Q: The target is a YhcH/YjgK/YiaL family protein from Enterococcus: MLFSSVQDLQKSLDLATDLAKVEEFIKNFTMDQFEAGTSIQVADNIKANLIEYQTKTQEEGFWEAHKKMIDVHYILQGSELADLDFTDSLEKGEYQPEREMYELFGEPSDTIRLDTTNNFLLLFPDEAHRTGVKVGESETLRKIVFKIEK

The starting minibinder is: RRADESVSATSSRDRERGLIDFTFRFASGREVRYRVRRLPGRLRATITLEKDGREYTFALELSAAKARRLRELARLRDFLRRNALNIARYLLQ

A model of the two together, with the target as the first chain:
Amino acid sequence: MLFSSVQDLQKSLDLATDLAKVEEFIKNFTMDQFEAGTSIQVADNIKANLIEYQTKTQEEGFWEAHKKMIDVHYILQGSELADLDFTDSLEKGEYQPEREMYELFGEPSDTIRLDTTNNFLLLFPDEAHRTGVKVGESETLRKIVFKIEK
Amino acid sequence: RRADESVSATSSRDRERGLIDFTFRFASGREVRYRVRRLPGRLRATITLEKDGREYTFALELSAAKARRLRELARLRDFLRRNALNIARYLLQ
């Protein structure tokens, strides 16, 4: 897992073609382009999902991980907590190929805050995450979730 | 998959600067380097990658709780090796 801000990512060089495409999309994105619930094809193997929700309790959320997809979460507005772990420290549910995910159960080994300052989270396959958790009171969160298929 | 397992790991400490360096080399020939600084209540690492003669850098920051769990050098090395394996598998292809 990599946690950074967009500013730290901009100091990194183009290390992979896929991340360069994500970075270029972010650089050109403005909030007047935001439409909740839409999906934008960034490249043959990259989709950008525009997401809006009210942050919720940890109990209302769920752990997930992917076998194939790399996630990039980019916060546009608001704040959320993200519970993080490797999947081998959690109890694994059945893989759901139609959703390209599986659920997991257990306590987090780490919890981080994502917001417009710490706005970038990269998750590889086999990295468990539970996002959308409220920091304080429930608030509106807007983010882009990039799905990168390798 | 086994071709990308780490075949070596080296570390060094710069006590004057408070830094710990790790280098992970993989059977594929890929290399990921970490420069780790322990800060009050957190851990920050600069990650250096090399591909085709070019050098790339990233940052990794861990919470206070995670930094405490990784206080021992061997535990920190094992965590960073796993992080490096994912980088080598997914970003350096």

A: Every structure and change in binding here is predicted, not measured.

Q: Do Y56L and N86W together disrupt the binder's association with the target?

A: Yes, predicted association is disrupted. Binder Tyr56 lay against target Asp14 and Leu15, hydrogen-bonding to the Asp14 backbone; binder Asn86 touched target Phe124 and hydrogen-bonded to Glu127. Losing those bonds may matter, but the variant has no reliable placement, and neither swap can be singled out.

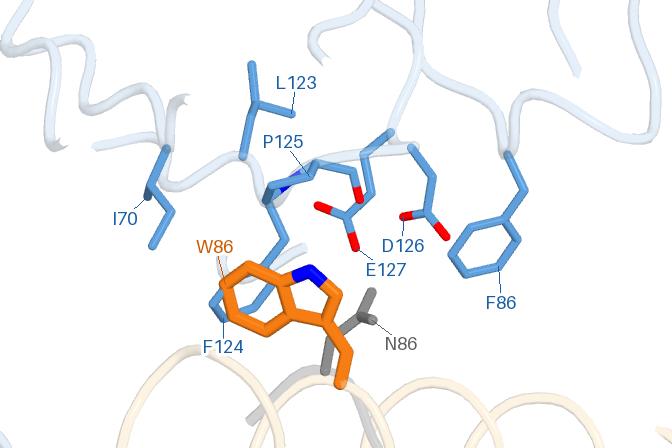
N86W overlaid on the earlier pose near target Phe124 and Glu127, with the old side chain gray, the new orange and target residues blue. The close-ups each come from a single predicted structure, whose polar contacts are dashed; the text counts only contacts that most of the models share.

Q: Is L49F a neutral change for binding?

A: No, it's predicted to be detrimental. Leu49, on the binder's third strand, rested against target Leu15. A bulkier ring may not fit there, though the modelled complex is too uncertain to tell.

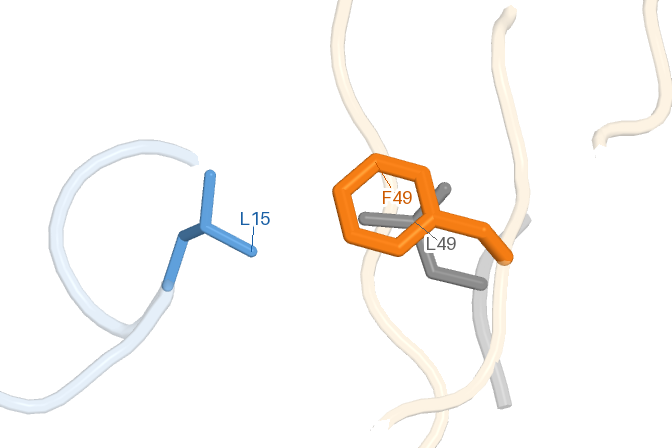
L49F beside target Leu15.

Q: Tell me whether the E61Y variant gains or loses affinity.

A: It loses predicted affinity. Glu61, on the binder's fourth strand, only grazed target Phe3. The tyrosine variant finds no dependable pose, so contacts don't explain the loss.

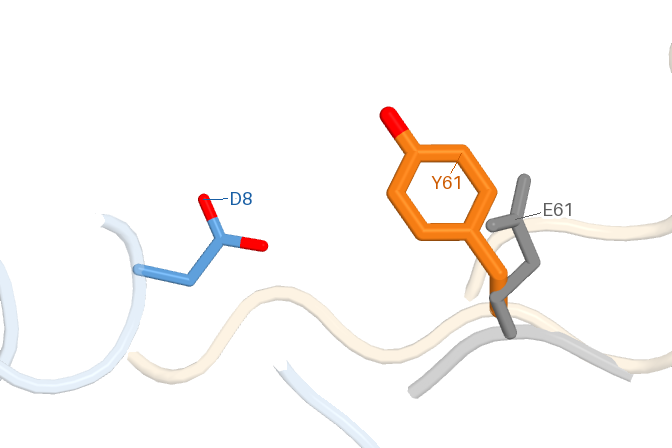
E61Y overlaid on the earlier pose near target Asp8.

Q: Would replacing the running best with the I47F, Y90S variant improve our hit?

A: No, a predicted setback, with the pose unresolved. Binder Ile47 hardly reached target Leu2, but Tyr90, on the binder's second helix, covered target Ile70, Phe124 and Pro125. Serine probably leaves that hydrophobic patch bare, although I47F could also contribute.

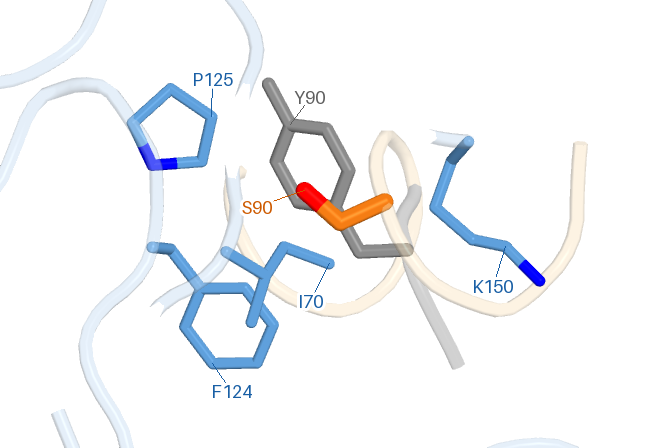
Y90S near target Ile70, Phe124 and Pro125.

Q: Do L60I and N86I disrupt association?

A: Yes, in the prediction, and the binder's position becomes uncertain. Its Leu60 only brushed target Met1. Isoleucine at 86 cannot keep asparagine's hydrogen bond to target Glu127, a possible cost, but Asn86 is again changed alongside another residue.

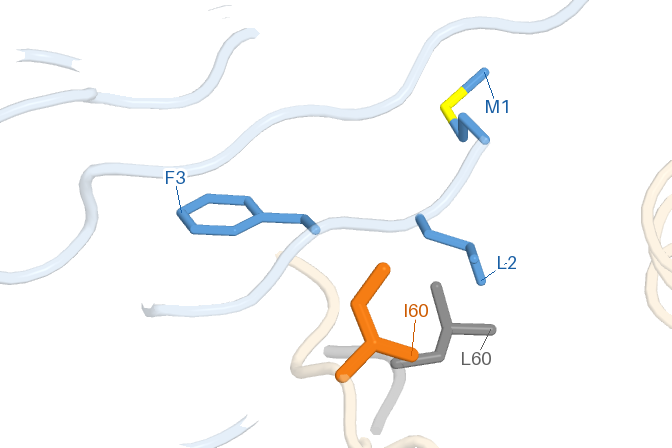
L60I overlaid on the earlier pose near target Met1, Leu2 and Phe3.

Q: Is S63A neutral for binding?

A: Yes, about neutral as modelled. Ser63, in a binder loop, hydrogen-bonded to target Asp110; alanine just skims Asp110 and Thr111, while binder Glu61 settles against target Phe3. The hydroxyl seems dispensable, and the starting design stays.

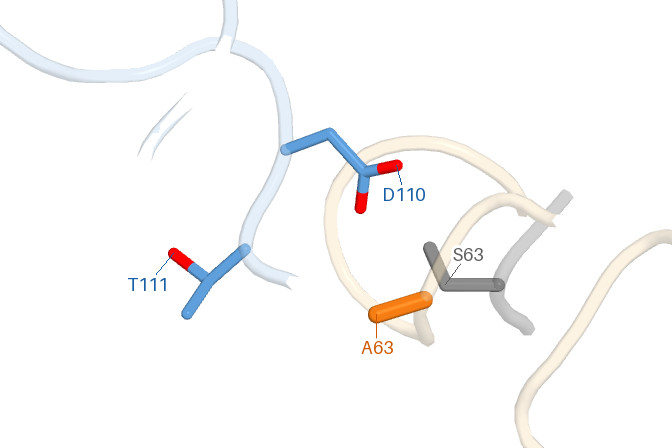
S63A beside target Asp110 and Thr111.

Q: Does the R44L variant gain or lose affinity?

A: Neither; predicted affinity is about unchanged. Arg44, on the binder's third strand, formed a salt bridge with target Asp8. Leucine makes no lasting contact, and binder Glu61 again meets target Phe3. The bridge apparently adds little, and the swap isn't kept.

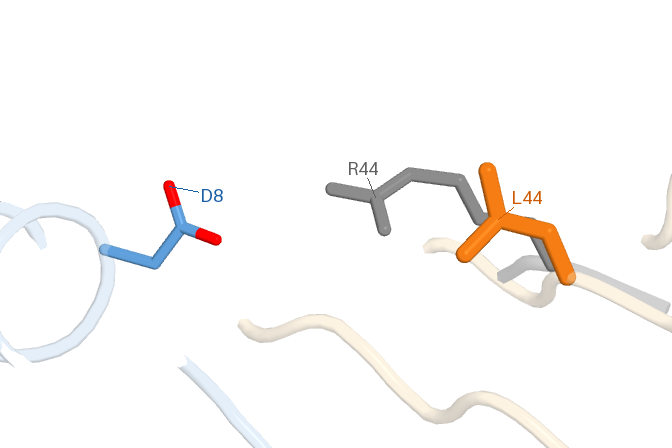
R44L near target Asp8.

Q: Would moving to A65R improve our hit?

A: Yes, a predicted improvement, and it becomes the running best. Neither alanine nor arginine at this spot on the binder's first helix holds a steady target contact, so contacts don't explain it. Positive charge near target Asp110 might help.

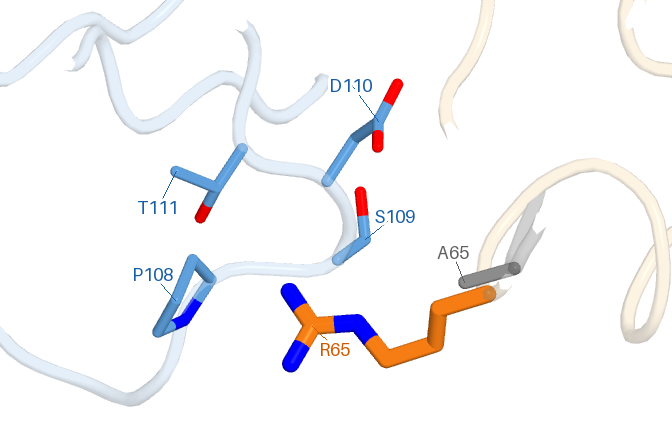
A65R near target Pro108, Ser109, Asp110 and Thr111.

Q: Does A59P disrupt association?

A: No, predicted association is promoted, and the swap is kept. Binder Ala59 shared a backbone hydrogen bond with target Phe3; proline, which lacks a backbone NH, sits against Ser4 instead. Binder Tyr56 and Phe58 pick up target Ser12 and Leu9 respectively, while binder Arg44 loses its salt bridge and Arg69 its bond to the target Ser109 backbone. Proline may reseat the fourth strand favorably.

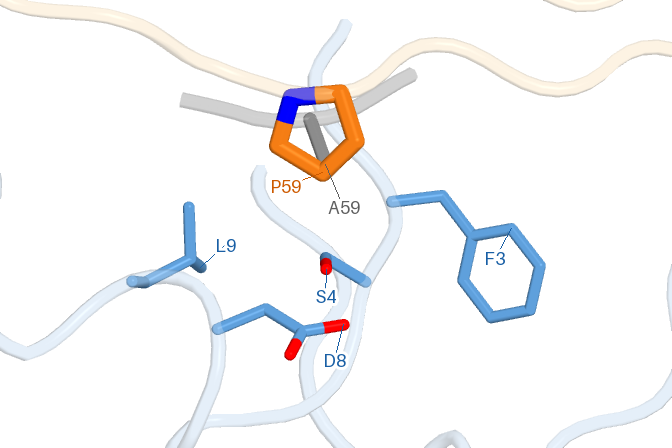
A59P near target Phe3, Ser4, Asp8 and Leu9.

Q: On this background, is L49F neutral?

A: No, it's predicted to be strongly detrimental. Binder Leu49 now only grazes target Leu15, yet phenylalanine again leaves no trustworthy pose. The ring might disturb the binder's own packing.

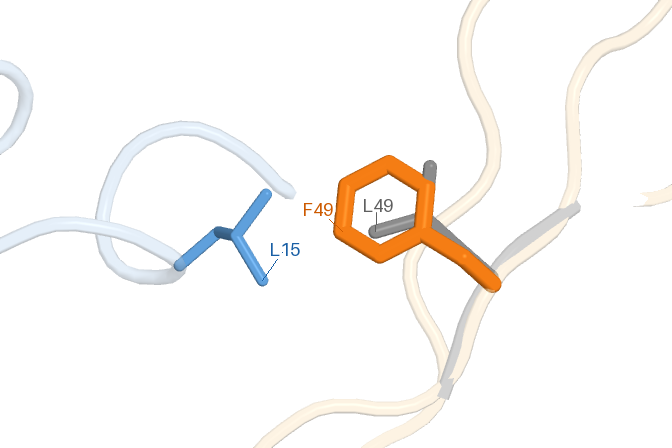
L49F overlaid on the earlier pose beside target Leu15.

Q: Tell me whether F58L with E61Y gains or loses affinity.

A: It gains a great deal of predicted affinity, and both swaps carry forward. Binder Phe58 touched target Leu2, Leu9, Ser12 and Leu15; leucine touches Ser12 and Leu13. Binder Glu61 had no stable contact, whereas Tyr61 pairs backbones with target Phe3, lies along Phe3, Ser4, Ser5, Asp8 and Asn118, and hydrogen-bonds to Ser5 and Asp8.

Binder Pro59 also gains target Asp8 and Leu9, and Leu60 gains Leu2, though binder Arg54 and Thr57 lose polar links. Since E61Y alone hurt the starting design, any benefit from it probably depends on Leu58 or the swaps already kept.

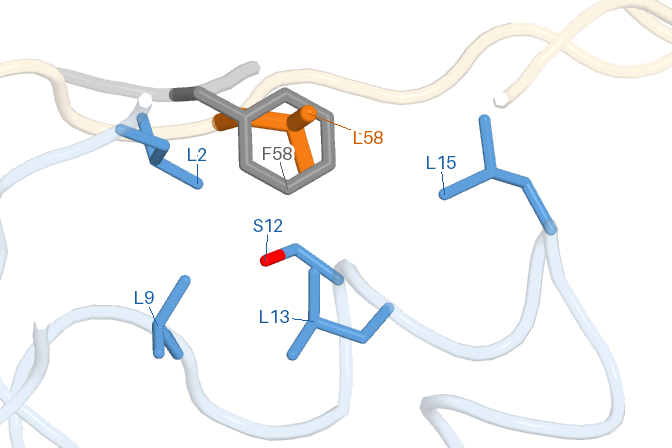
F58L among target Leu2, Leu9, Ser12, Leu13 and Leu15.

Q: Would switching to P59M improve our hit?

A: No, a large predicted setback. Binder Pro59 nestled against target Asp8 and Leu9, its backbone hydrogen-bonded to Ser4. Methionine gives no credible pose; a long, flexible chain may not hold the strand as the compact ring does.

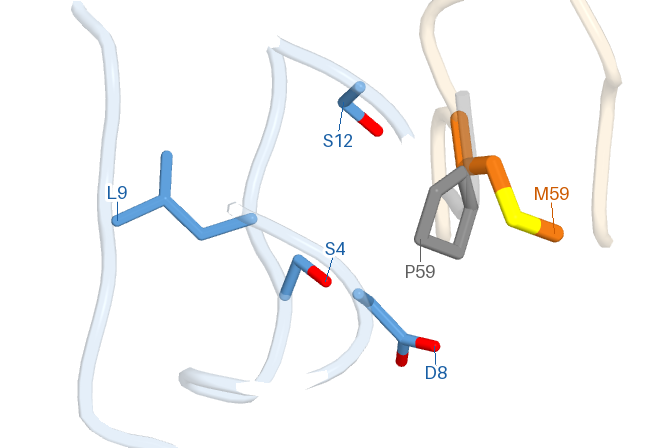
P59M near target Ser4, Asp8, Leu9 and Ser12.

Q: Do L49E and P59A disrupt association?

A: Yes, severely, by prediction. Binder Leu49 lay against target Leu15, which glutamate scarcely reaches. Binder Ala59 keeps target Asp8 but drops Leu9 and the Ser4 bond. Binder Lys51 lets go of target Leu15, and Tyr61 loses its bond to Ser5, though Arg54 and Thr57 regain their polar links. Either charge beside a hydrophobic residue or the missing proline could be responsible.

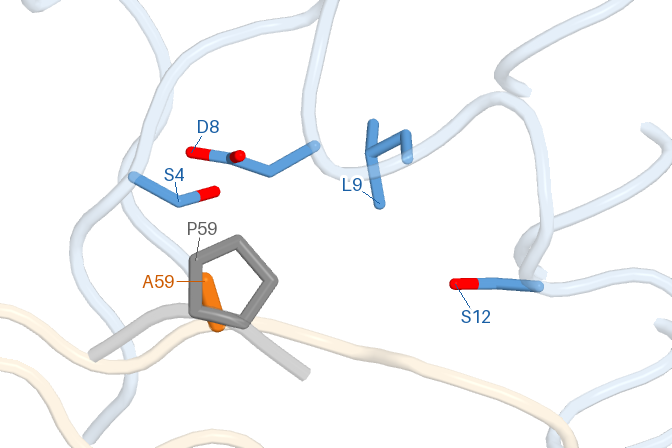
P59A near target Ser4, Asp8, Leu9 and Ser12.

Q: Are Y56G and L92I together neutral?

A: No, they're predicted to be beneficial, and both are kept. Binder Tyr56 leaned on target Asp14 and Leu15; glycine merely brushes Ser12 and Leu15. In the binder's tail, Leu92 had no steady contact, and isoleucine just reaches target Leu15.

Binder Arg54 takes over from Lys51 against target Leu15, Leu58 trades target Ser12 for Leu19, and Arg65 bonds to the target Ser109 backbone. Removing the ring may allow this resettling, but neither swap is tested alone.

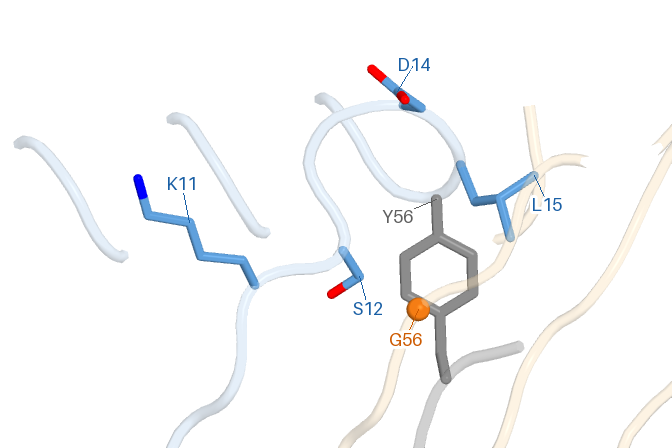
Y56G near target Lys11, Ser12, Asp14 and Leu15.

Q: Does the L49K variant gain or lose affinity?

A: It loses much predicted affinity. Binder Leu49 lightly touched target Leu15 and Ala16. Lysine presses more closely on Leu15, and binder Leu58 and Leu91 gain contacts, but binder Arg54 leaves Leu15 and Tyr61 loses packing with target Ser5 and Asn118. With phenylalanine also faring badly, this spot seems to need both leucine's size and its lack of charge.

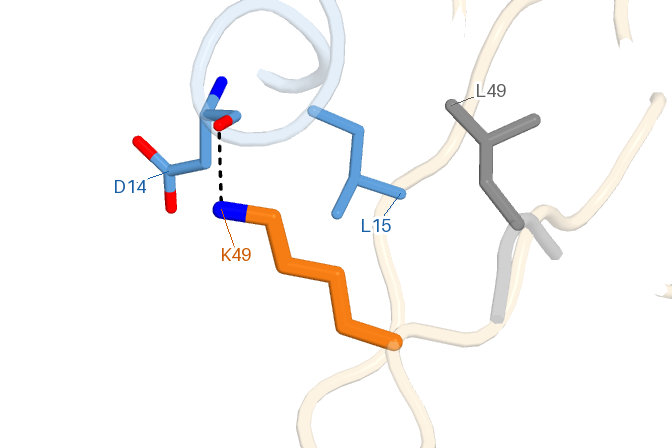
L49K near target Asp14 and Leu15, with the old binder overlaid on the new pose.

Q: Which design is best overall?

A: The one carrying Y56G, F58L, A59P, E61Y, A65R and L92I, predicted to bind far better than the start, with a confidently modelled interface: RRADESVSATSSRDRERGLIDFTFRFASGREVRYRVRRLPGRLRATITLEKDGREGTLPLYLSARKARRLRELARLRDFLRRNALNIARYLIQ

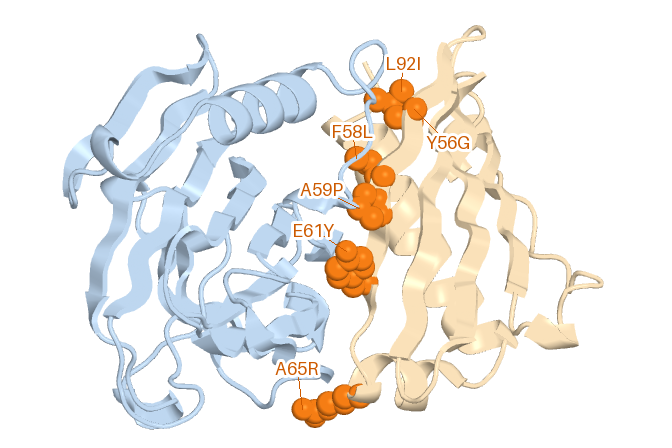
The final complex, with the target pale blue, the binder pale orange and side chains that differ from the start as orange spheres.

Q: What does this target want from a binder?

A: The predictions favor a binder strand fitted along the target's N-terminal stretch: rigid Pro59 against Ser4, Asp8 and Leu9, Leu60 on Leu2, and Tyr61 pairing with Phe3 and bonding to Asp8. They favor Tyr61 together with Leu58, and Gly56 together with Ile92.

On the binder's first helix, basic Arg65, Lys66 and Arg69 meet the target's Pro108 to Asp110 stretch. On the second, hydrophobic Phe79, Ile87, Tyr90 and Leu91 cover the patch around target Phe86 and Phe124, while binder Arg82 bridges to target Asp88 and Asp126, and polar Asn86 bonds to Asp126.

The predictions disfavor an aromatic or charged residue at binder position 49, and methionine in place of Pro59. Reverting Pro59, shrinking Tyr90 or making Asn86 hydrophobic also looks risky, though that evidence comes only from paired swaps.